# Designing a minibinder against PfeR

The target is PfeR, a two-component system response regulator from Cellvibrionaceae; the sequence may cover just one domain.

Target sequence: METWANRPSEIRVLWVGQTSTLQARVHATLRARGWSLVVCRAGREALDCVLNTEADLLLLDVDASALDPWGLLAELRQWQATPVIALADEPALCIDAFRRGADDFVAKSADLLELQLRAEALLRRKRPPMPADPGRERLVVGPLSLSREDASVRYDDRPLRVTAIQFKLLWCLAEHHNTLLKKSELHRWVLNKSYCRDDRSIDMHLSRVRRKLIATGMPPDALQTVRGQGYRLSLLSHKAPIRANG

Starting binder, 68 residues: SSEEFRREAERALRDFKRQVRANPGDSERIQRAFVRRVKRLYRKHGSSDENVDIALKVGKEALEFLQQ

The two are predicted to dock like this:
């Protein structure tokens, strides 16, 4: 088994899944680009790899990780915050991959050039995946509580009225608590496919949400504007830990 | 040894929980520091199935702590 522990300047790719003719072709293609690839089976072998080394990219074969590919992804993410491309043949797994935090999805039938181009694009981008857990119905961050079932928002158990857009923005910020989200990311995720030339729509909605939250007791500096970059929600609270009710 | 790794990894987990309780808004930075610390300990004590299981346990507990 090859290891890349002593090759720090080389692009290092971790393949999680079974060996296969596809895996061998991917390995040859990446090696031709000067990238290294380490192959690990799901479970302990993959965890040993991420505990020992840093990868620049993970390729997760969700079909080969049949027992629980999404639990495995969540586990690997604890040990490495690297871009993940999910590989699968089933279209339904594509939606789940995005919802479970994969950065991209490539069908196993796709041209290897497509895989390489998507990998290169991810390596140029150093951002967390936009939805962390899209299947979650409730989110609690300190005194802030959000429910997707009825689009409700509560702060210290006091309800707030928000619009659908304001709820989605707050959910994104709360789900990525203490992480800067760029305005372009918020536009893409919340306003859907809108490539808005009017940057003020996000600013206006968040200003209104911030004002409502401050009125209900949120510290004024908890919803931060980072000029020229984006927004971050940081609830500095000694009251309650972060909770997720599923 | 695996006993030494277990002791140090569990100490890292306790320190992680204490730090998150003290500064919940800084939990991402604290989590990254915890991950780096456990990885260093894992490399120091060497690969083994027992050490993978120890790392899995402390990692799972850290994740559950953040999600509560």
């Amino acid at each position: 088994m090859e290891t890349w522990a002593n090759r720090p300047s080389e692009i290092r790719v971790l393949w999680v899944g079974q060996t296969s003719t596809l895996q061998a072709r991917v390995h040859a293609t990446l090696r031709a680009r000067g990238w290294s690839l380490v192959v690990c089976r799901a479970g302990r072998e993959a965890l040993d790899c991420v505990l020992n080394t840093e990868a620049d990219l993970l390729l997760l074969d969700v079909d080969a990780s049949a027992l629980d590919p999404w639990g495995l992804l969540a586990e690997l993410r604890q040990w490495q915050a690297t871009p993940v491309i999910a590989l699968a043949d089933e279209p339904a797994l594509c939606i789940d991959a995005f919802r479970r935090g994969a950065d991209d999805f490539v069908a196993k039938s796709a041209d290897l050039l497509e895989l390489q181009l998507r990998a290169e694009a991810l390596l140029r981008r150093k951002r967390p995946p936009m939805p962390a857990d899209p299947g979650r119905e409730r989110l609690v961050v300190g005194p802030l509580s959000l429910s997707r079932e009825d689009a409700s928002v509560r702060y210290d158990d006091r309800p707030l009225r928000v619009t659908a857009i304001q709820f989605k923005l707050l959910w994104c910020l709360a789900e990525h608590h203490n992480t800067l989200l760029k305005k372009s990311e918020l536009h893409r995720w919340v306003l859907n496919k809108s490539y808005c030339r009017d940057d003020r729509s996000i600013d206006m909605h968040l200003s209104r949400v911030r004002r409502k939250l401050i009125a209900t007791g949120m510290p004024p500096d908890a919803l931060q504007t980072v000029r020229g970059q984006g927004y971050r929600l940081s609830l500095l609270s000694h009251k309650a830990p972060i909770r997720a009710n599923g | 040894s695996s006993e030494e790794f277990r002791r140090e990894a569990e100490r890292a987990l306790r320190d992680f929980k204490r730090q998150v309780r003290a500064n919940p808004g800084d939990s991402e930075r604290i989590q990254r520091a915890f991950v780096r610390r456990v990885k260093r300990l894992y490399r120091k004590h060497g690969s083994s199935d027992e050490n993978v299981d120890i790392a899995l346990k402390v990692g799972k507990e850290a994740l559950e702590f953040l999600q509560q």

The site comprises two largely helical stretches of the target, Gly43 to Glu54 and Glu75 to Gln80. All structures and outcomes here are computed, and none has been measured. Every mutation is in the binder, and each mutant is built on and compared with the running best, initially the starting design.

## The surface from target Arg44 to Trp79

Problem: Binder Asp49, in helix 3, rests against target Arg44. What does Asp49Ser do?

Solution: It is predicted to be neutral and is not kept. The pose shifts and the backbone of Ser49 hydrogen-bonds to Arg44, suggesting that the negative charge is dispensable.

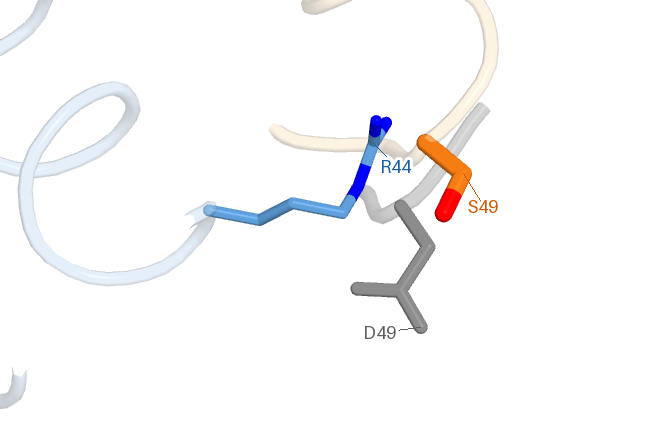
Asp49Ser beside target Arg44, with the old side chain gray, the new one orange and target residues blue. Throughout, dashed lines are the polar contacts of just the one model drawn; a bond that most other predictions lack is treated as absent in the text.

Problem: In helix 3, Ala55 contacts target Leu51 and Trp79, while Leu66 has no lasting target contact. How does Ala55Leu with Leu66Ala fare?

Solution: Predicted affinity is much lower, and the binder cannot be placed reliably. Leucine may crowd position 55, or losing Leu66 may loosen the fold; the pair cannot be separated.

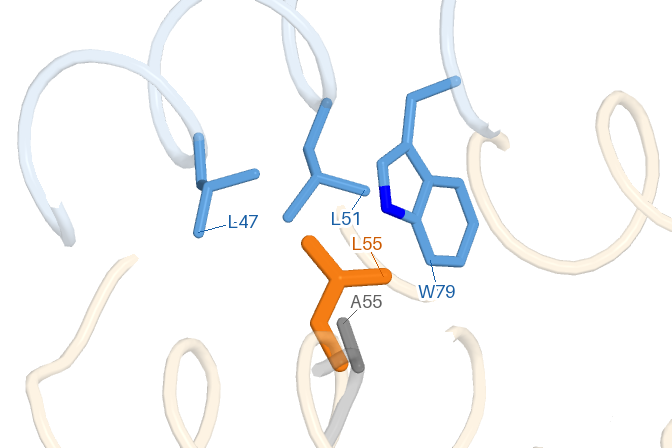
Ala55Leu overlaid on the earlier pose, with target Leu47, Leu51 and Trp79.

Problem: What if Asp49, against target Arg44, undergoes Asp49Gln?

Solution: Predicted affinity is about the same, so the running best stays. Gln49 also lies against Arg44, in a shifted pose. This position appears to accept varied polar side chains.

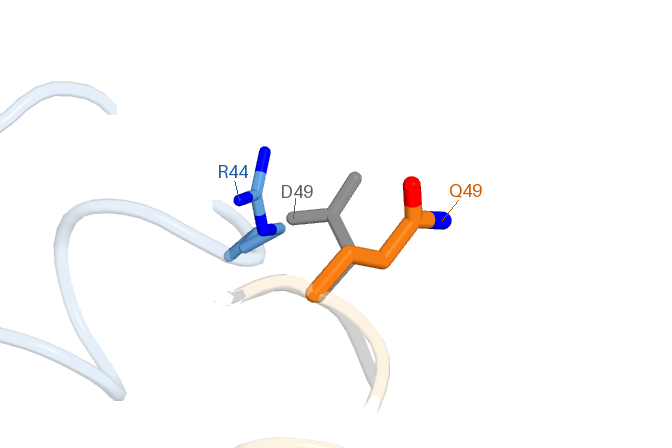
Asp49Gln beside target Arg44, with the old binder overlaid on the new pose.

Problem: Val35, in helix 2, touches target Trp79, and loop residue Ser47 hydrogen-bonds to target Asp48 and Asn52. What follows from Val35Lys with Ser47Leu?

Solution: The pair is predicted to weaken binding greatly, leaving no trustworthy pose. Lysine puts charge beside an aromatic ring and leucine lacks serine's hydroxyl, so either could be responsible.

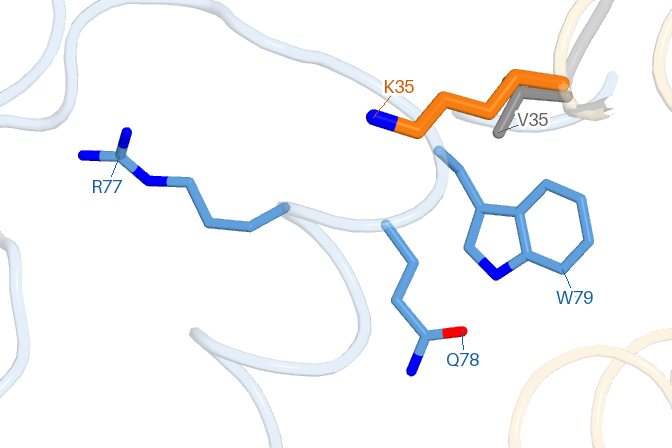
Val35Lys overlaid on the earlier pose, with target Arg77, Gln78 and Trp79.

Problem: Ala55 sits against target Leu51 and Trp79. What is the effect of Ala55Glu?

Solution: It is predicted to be strongly deleterious, and the binder's placement becomes uncertain. Burying a carboxylate between nonpolar side chains probably costs it water without supplying a partner.

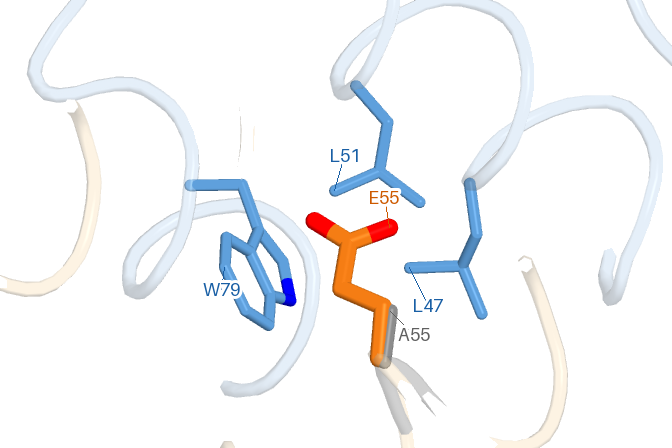
Ala55Glu overlaid on the earlier pose, with target Leu47, Leu51 and Trp79.

Problem: In helix 3, Val52 contacts target Arg44, Leu47 and Asp48, and Asp53 forms a salt bridge with Arg44. What do Val52Phe and Asp53Glu do together?

Solution: Predicted affinity falls sharply, and no dependable pose emerges. The ring may be too bulky for valine's space, though the longer acid could also contribute.

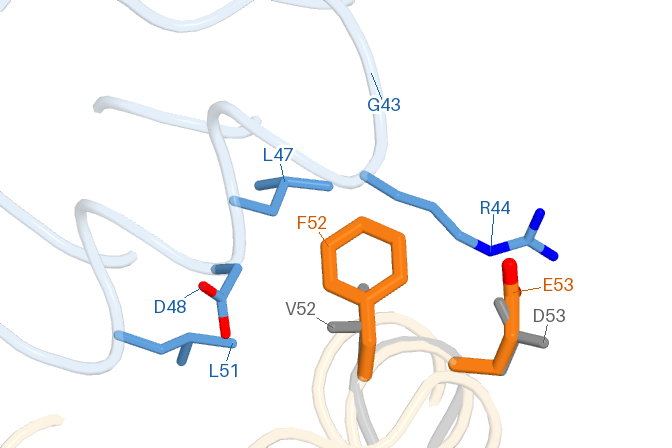
Val52Phe and Asp53Glu overlaid on the earlier pose, with target Arg44, Leu47 and Asp48.

## The edges at target Asn52 and Gln78

Problem: Binder Arg43, in helix 2, lies against target Asn52 and hydrogen-bonds to its backbone. How does Arg43Met compare?

Solution: It is predicted to weaken binding severely, with no reliable placement. Methionine is long but cannot donate a side-chain hydrogen bond, which may be what this edge needs.

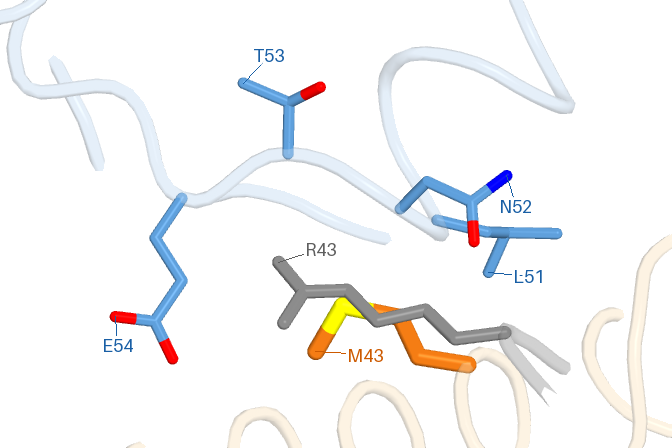
Arg43Met near target Leu51, Asn52 and Glu54.

Problem: Lys60, in helix 3, only grazes target Gln78. What does Lys60Arg change?

Solution: It is predicted to strengthen binding, and this mutant becomes the running best. The pose shifts and Arg60 forms a salt bridge with target Glu75, plausibly helped by arginine's longer reach.

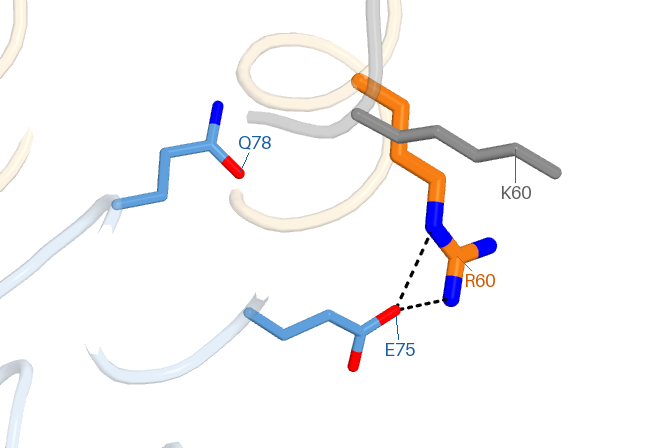
Lys60Arg with target Glu75 and Gln78.

Problem: Arg43 now contacts target Asn52, hydrogen-bonds to the Leu51 and Asn52 backbone, and pairs with Glu54. Leu63, in helix 3, brushes target Gln78. What about Arg43Lys with Leu63His?

Solution: The combination is predicted to be neutral and is set aside. In a shifted pose, Lys43 retains only the Asn52 contact and hydrogen bond, while His63 settles against Gln78. Lysine may be an adequate donor, unless histidine masks a loss.

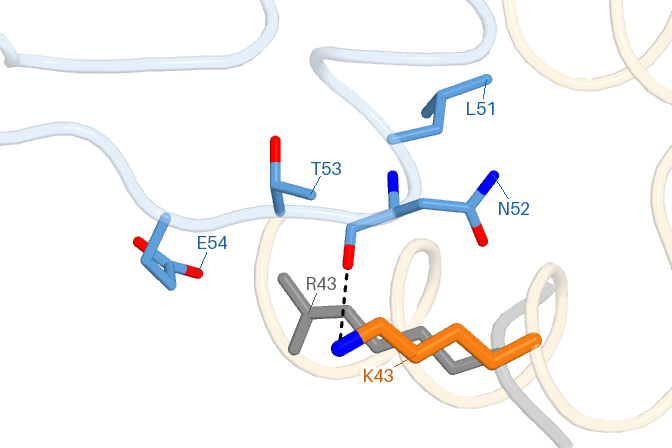
Arg43Lys near target Leu51, Asn52 and Glu54.

Problem: With Arg43 engaging target Leu51, Asn52 and Glu54, what does Arg43Gly do?

Solution: Predicted affinity is far lower. Gly43 scarcely reaches Asn52 and the pose moves: Val52 leaves target Arg44, while the Asp49 backbone bonds to it. As with methionine, the missing donor is a likely cause, and glycine may also destabilize the helix.

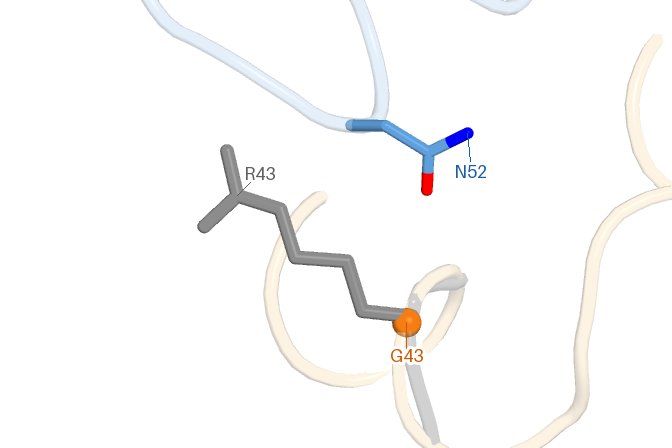
Arg43Gly beside target Asn52, with the old binder overlaid on the new pose.

Problem: Leu63 makes only glancing contact with target Gln78. How does Leu63Ala fare?

Solution: It is predicted to be beneficial and joins Lys60Arg in the running best. Ala63 is just as marginal a neighbor of Gln78, so the contacts do not explain the gain.

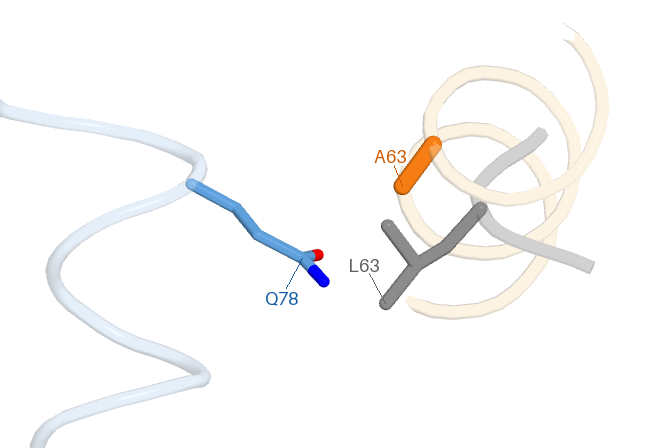
Leu63Ala beside target Gln78.

## The face of binder helix 2

Problem: Lys39 forms a salt bridge with target Glu54, lies along Trp79 and hydrogen-bonds to its backbone. What results from Lys39Arg?

Solution: Predicted affinity drops steeply. Arg39 keeps the salt bridge but leaves Trp79, contacting target Leu51 and Gln80 and bonding to the Val50 and Thr53 backbone. The Asp49 backbone also bonds to target Arg44. Charge alone seems insufficient; lysine's fit against Trp79 probably matters.

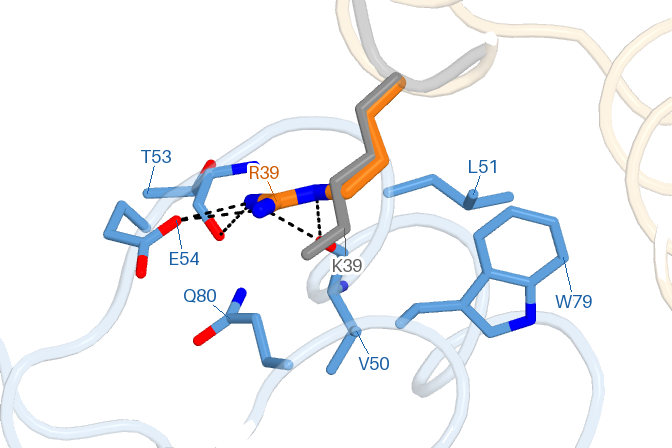
Lys39Arg among target Val50, Thr53, Glu54 and Trp79, with the old binder overlaid on the new pose.

Problem: Tyr42 hydrogen-bonds to target Asp48 and covers Leu51 and Asn52. What does Tyr42Val do?

Solution: It is predicted to be highly deleterious. Val42 hardly touches Asn52, Arg43 loses contacts with Leu51 and Asn52, and Ser47 loses its bond to Asp48, although Asp49 gains polar contacts with target Arg44. Tyrosine's ring and hydroxyl appear to support the neighboring interactions.

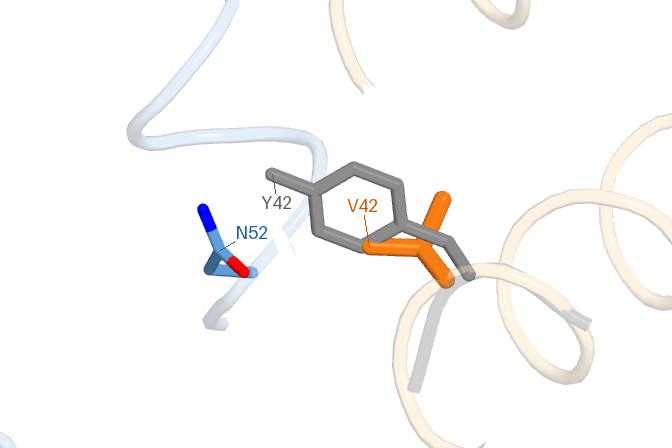
Tyr42Val beside target Asn52, with the old binder overlaid on the new pose.

Problem: Val35 leans on target Trp79. What is the effect of Val35Pro?

Solution: Predicted affinity is essentially unchanged, and valine stays. Pro35 still meets Trp79, so a compact nonpolar side chain may suffice, despite proline's tendency to distort helices.

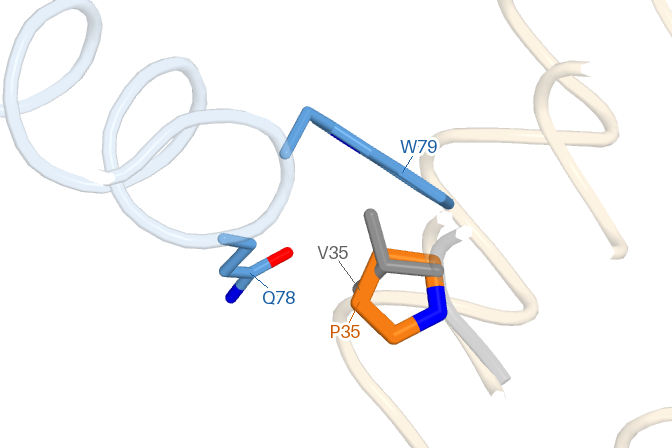
Val35Pro near target Gln78 and Trp79, with the old binder overlaid on the new pose.

## The face of binder helix 3

Problem: Val52 contacts target Arg44, Leu47 and Asp48, and Asp53 pairs with Arg44. How does Val52Met with Asp53Ser compare?

Solution: The mutant is predicted to be neutral and is not carried forward. Met52 touches Arg44 and Asp48, while Ser53 has no stable contact. Asp49 trades packing on Arg44 for a salt bridge, perhaps compensating for Asp53. Lys39 gains a hydrogen bond to the target Val50 backbone, and Arg43 loses its bond to Leu51.

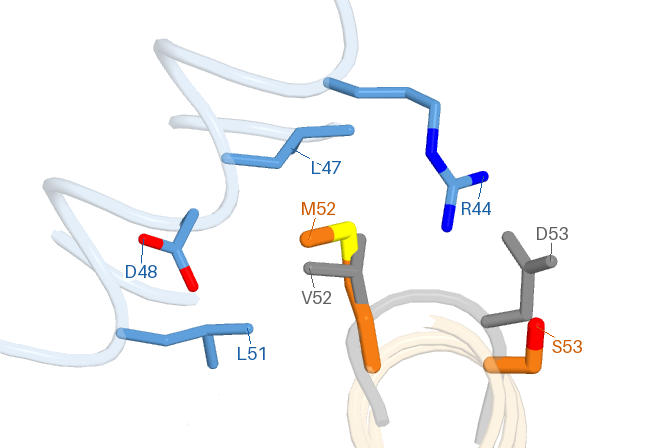
Val52Met and Asp53Ser with target Arg44, Leu47 and Asp48.

Problem: Asp53 pairs with target Arg44, and Gly59 lightly touches target Gln78 and Trp79. What do Asp53Ile and Gly59Phe do?

Solution: Together they are predicted to weaken binding. Ile53 only skims Arg44, and Phe59 packs against Leu51 and Trp79 in a shifted pose. Leu56 gains contact with Trp79, Ala63 with Gln78 and Arg43 with Glu54, but Val38 leaves Trp79 and Lys39 loses its salt bridge and hydrogen bond. The ring may displace helix 2, though neither mutation is tested alone.

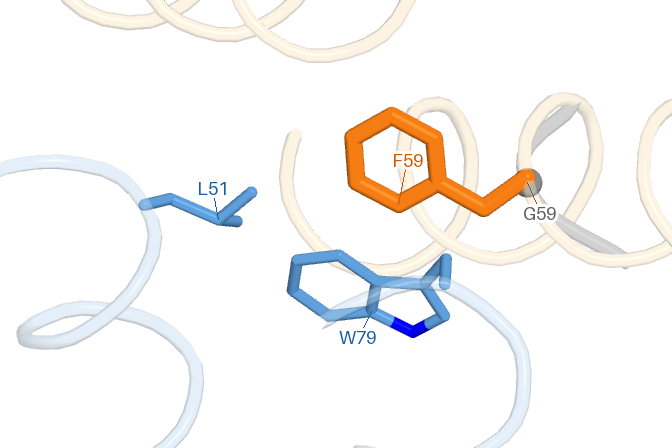
Gly59Phe with target Leu51 and Trp79, with the old binder overlaid on the new pose.

Problem: Ala55 contacts target Leu51 and Trp79, and Leu56 contacts target Leu47 and Glu75. What follows from Ala55Val with Leu56Arg?

Solution: Predicted affinity is higher, making this the running best. Val55 and Arg56 keep those neighbors, and Arg56 adds a salt bridge to Glu75 despite approaching the like-charged target Arg44. The pose shifts: the Gly59 backbone bonds to Gln78, Tyr42 leaves Asn52 and Arg60 loses its salt bridge. Snugger packing, the new charge pair or both may account for the gain.

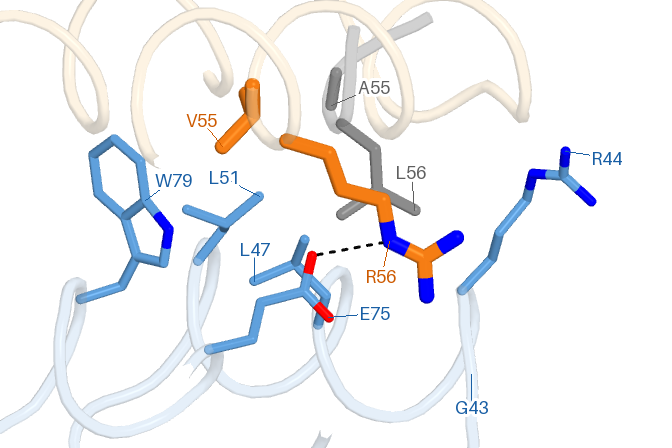
Leu56Arg and Ala55Val with target Arg44, Leu47, Leu51, Glu75 and Trp79.

## The whole interface

The best design overall carries Ala55Val, Leu56Arg, Lys60Arg and Leu63Ala. Its interface is modelled with confidence, and its predicted affinity is far higher than at the start.

Final sequence: SSEEFRREAERALRDFKRQVRANPGDSERIQRAFVRRVKRLYRKHGSSDENVDIVRKVGREAAEFLQQ

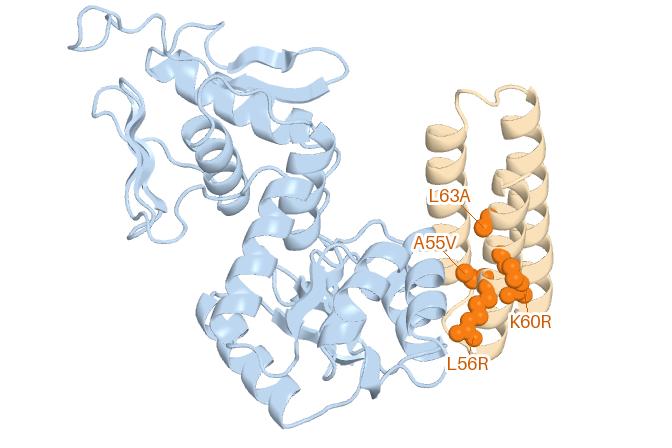
The final complex, with the target pale blue, the binder pale orange and side chains that differ from the start as orange spheres.

The predictions favor nonpolar cover for target Trp79 and Leu51, supplied by binder Phe34, Val35, Val38, Tyr42 and a small residue at 55. On helix 2, they favor lysine at 39 for target Glu54 and Trp79, tyrosine at 42 for target Asp48, and a positively charged hydrogen-bond donor at 43. Loop Ser47 adds hydrogen bonds to target Asp48 and Asn52.

On helix 3, they favor an arginine within reach of target Glu75, alanine over leucine at 63, and valine or perhaps methionine at 52. An acid at 49 or 53 can pair with target Arg44, and position 49 tolerates serine or glutamine.

They disfavor glutamate at 55, arginine at 39, valine at 42, and methionine or glycine at 43. Bulky residues at 52, 55 and 59, Val35Lys and Ser47Leu also look risky, although each appears only alongside another mutation.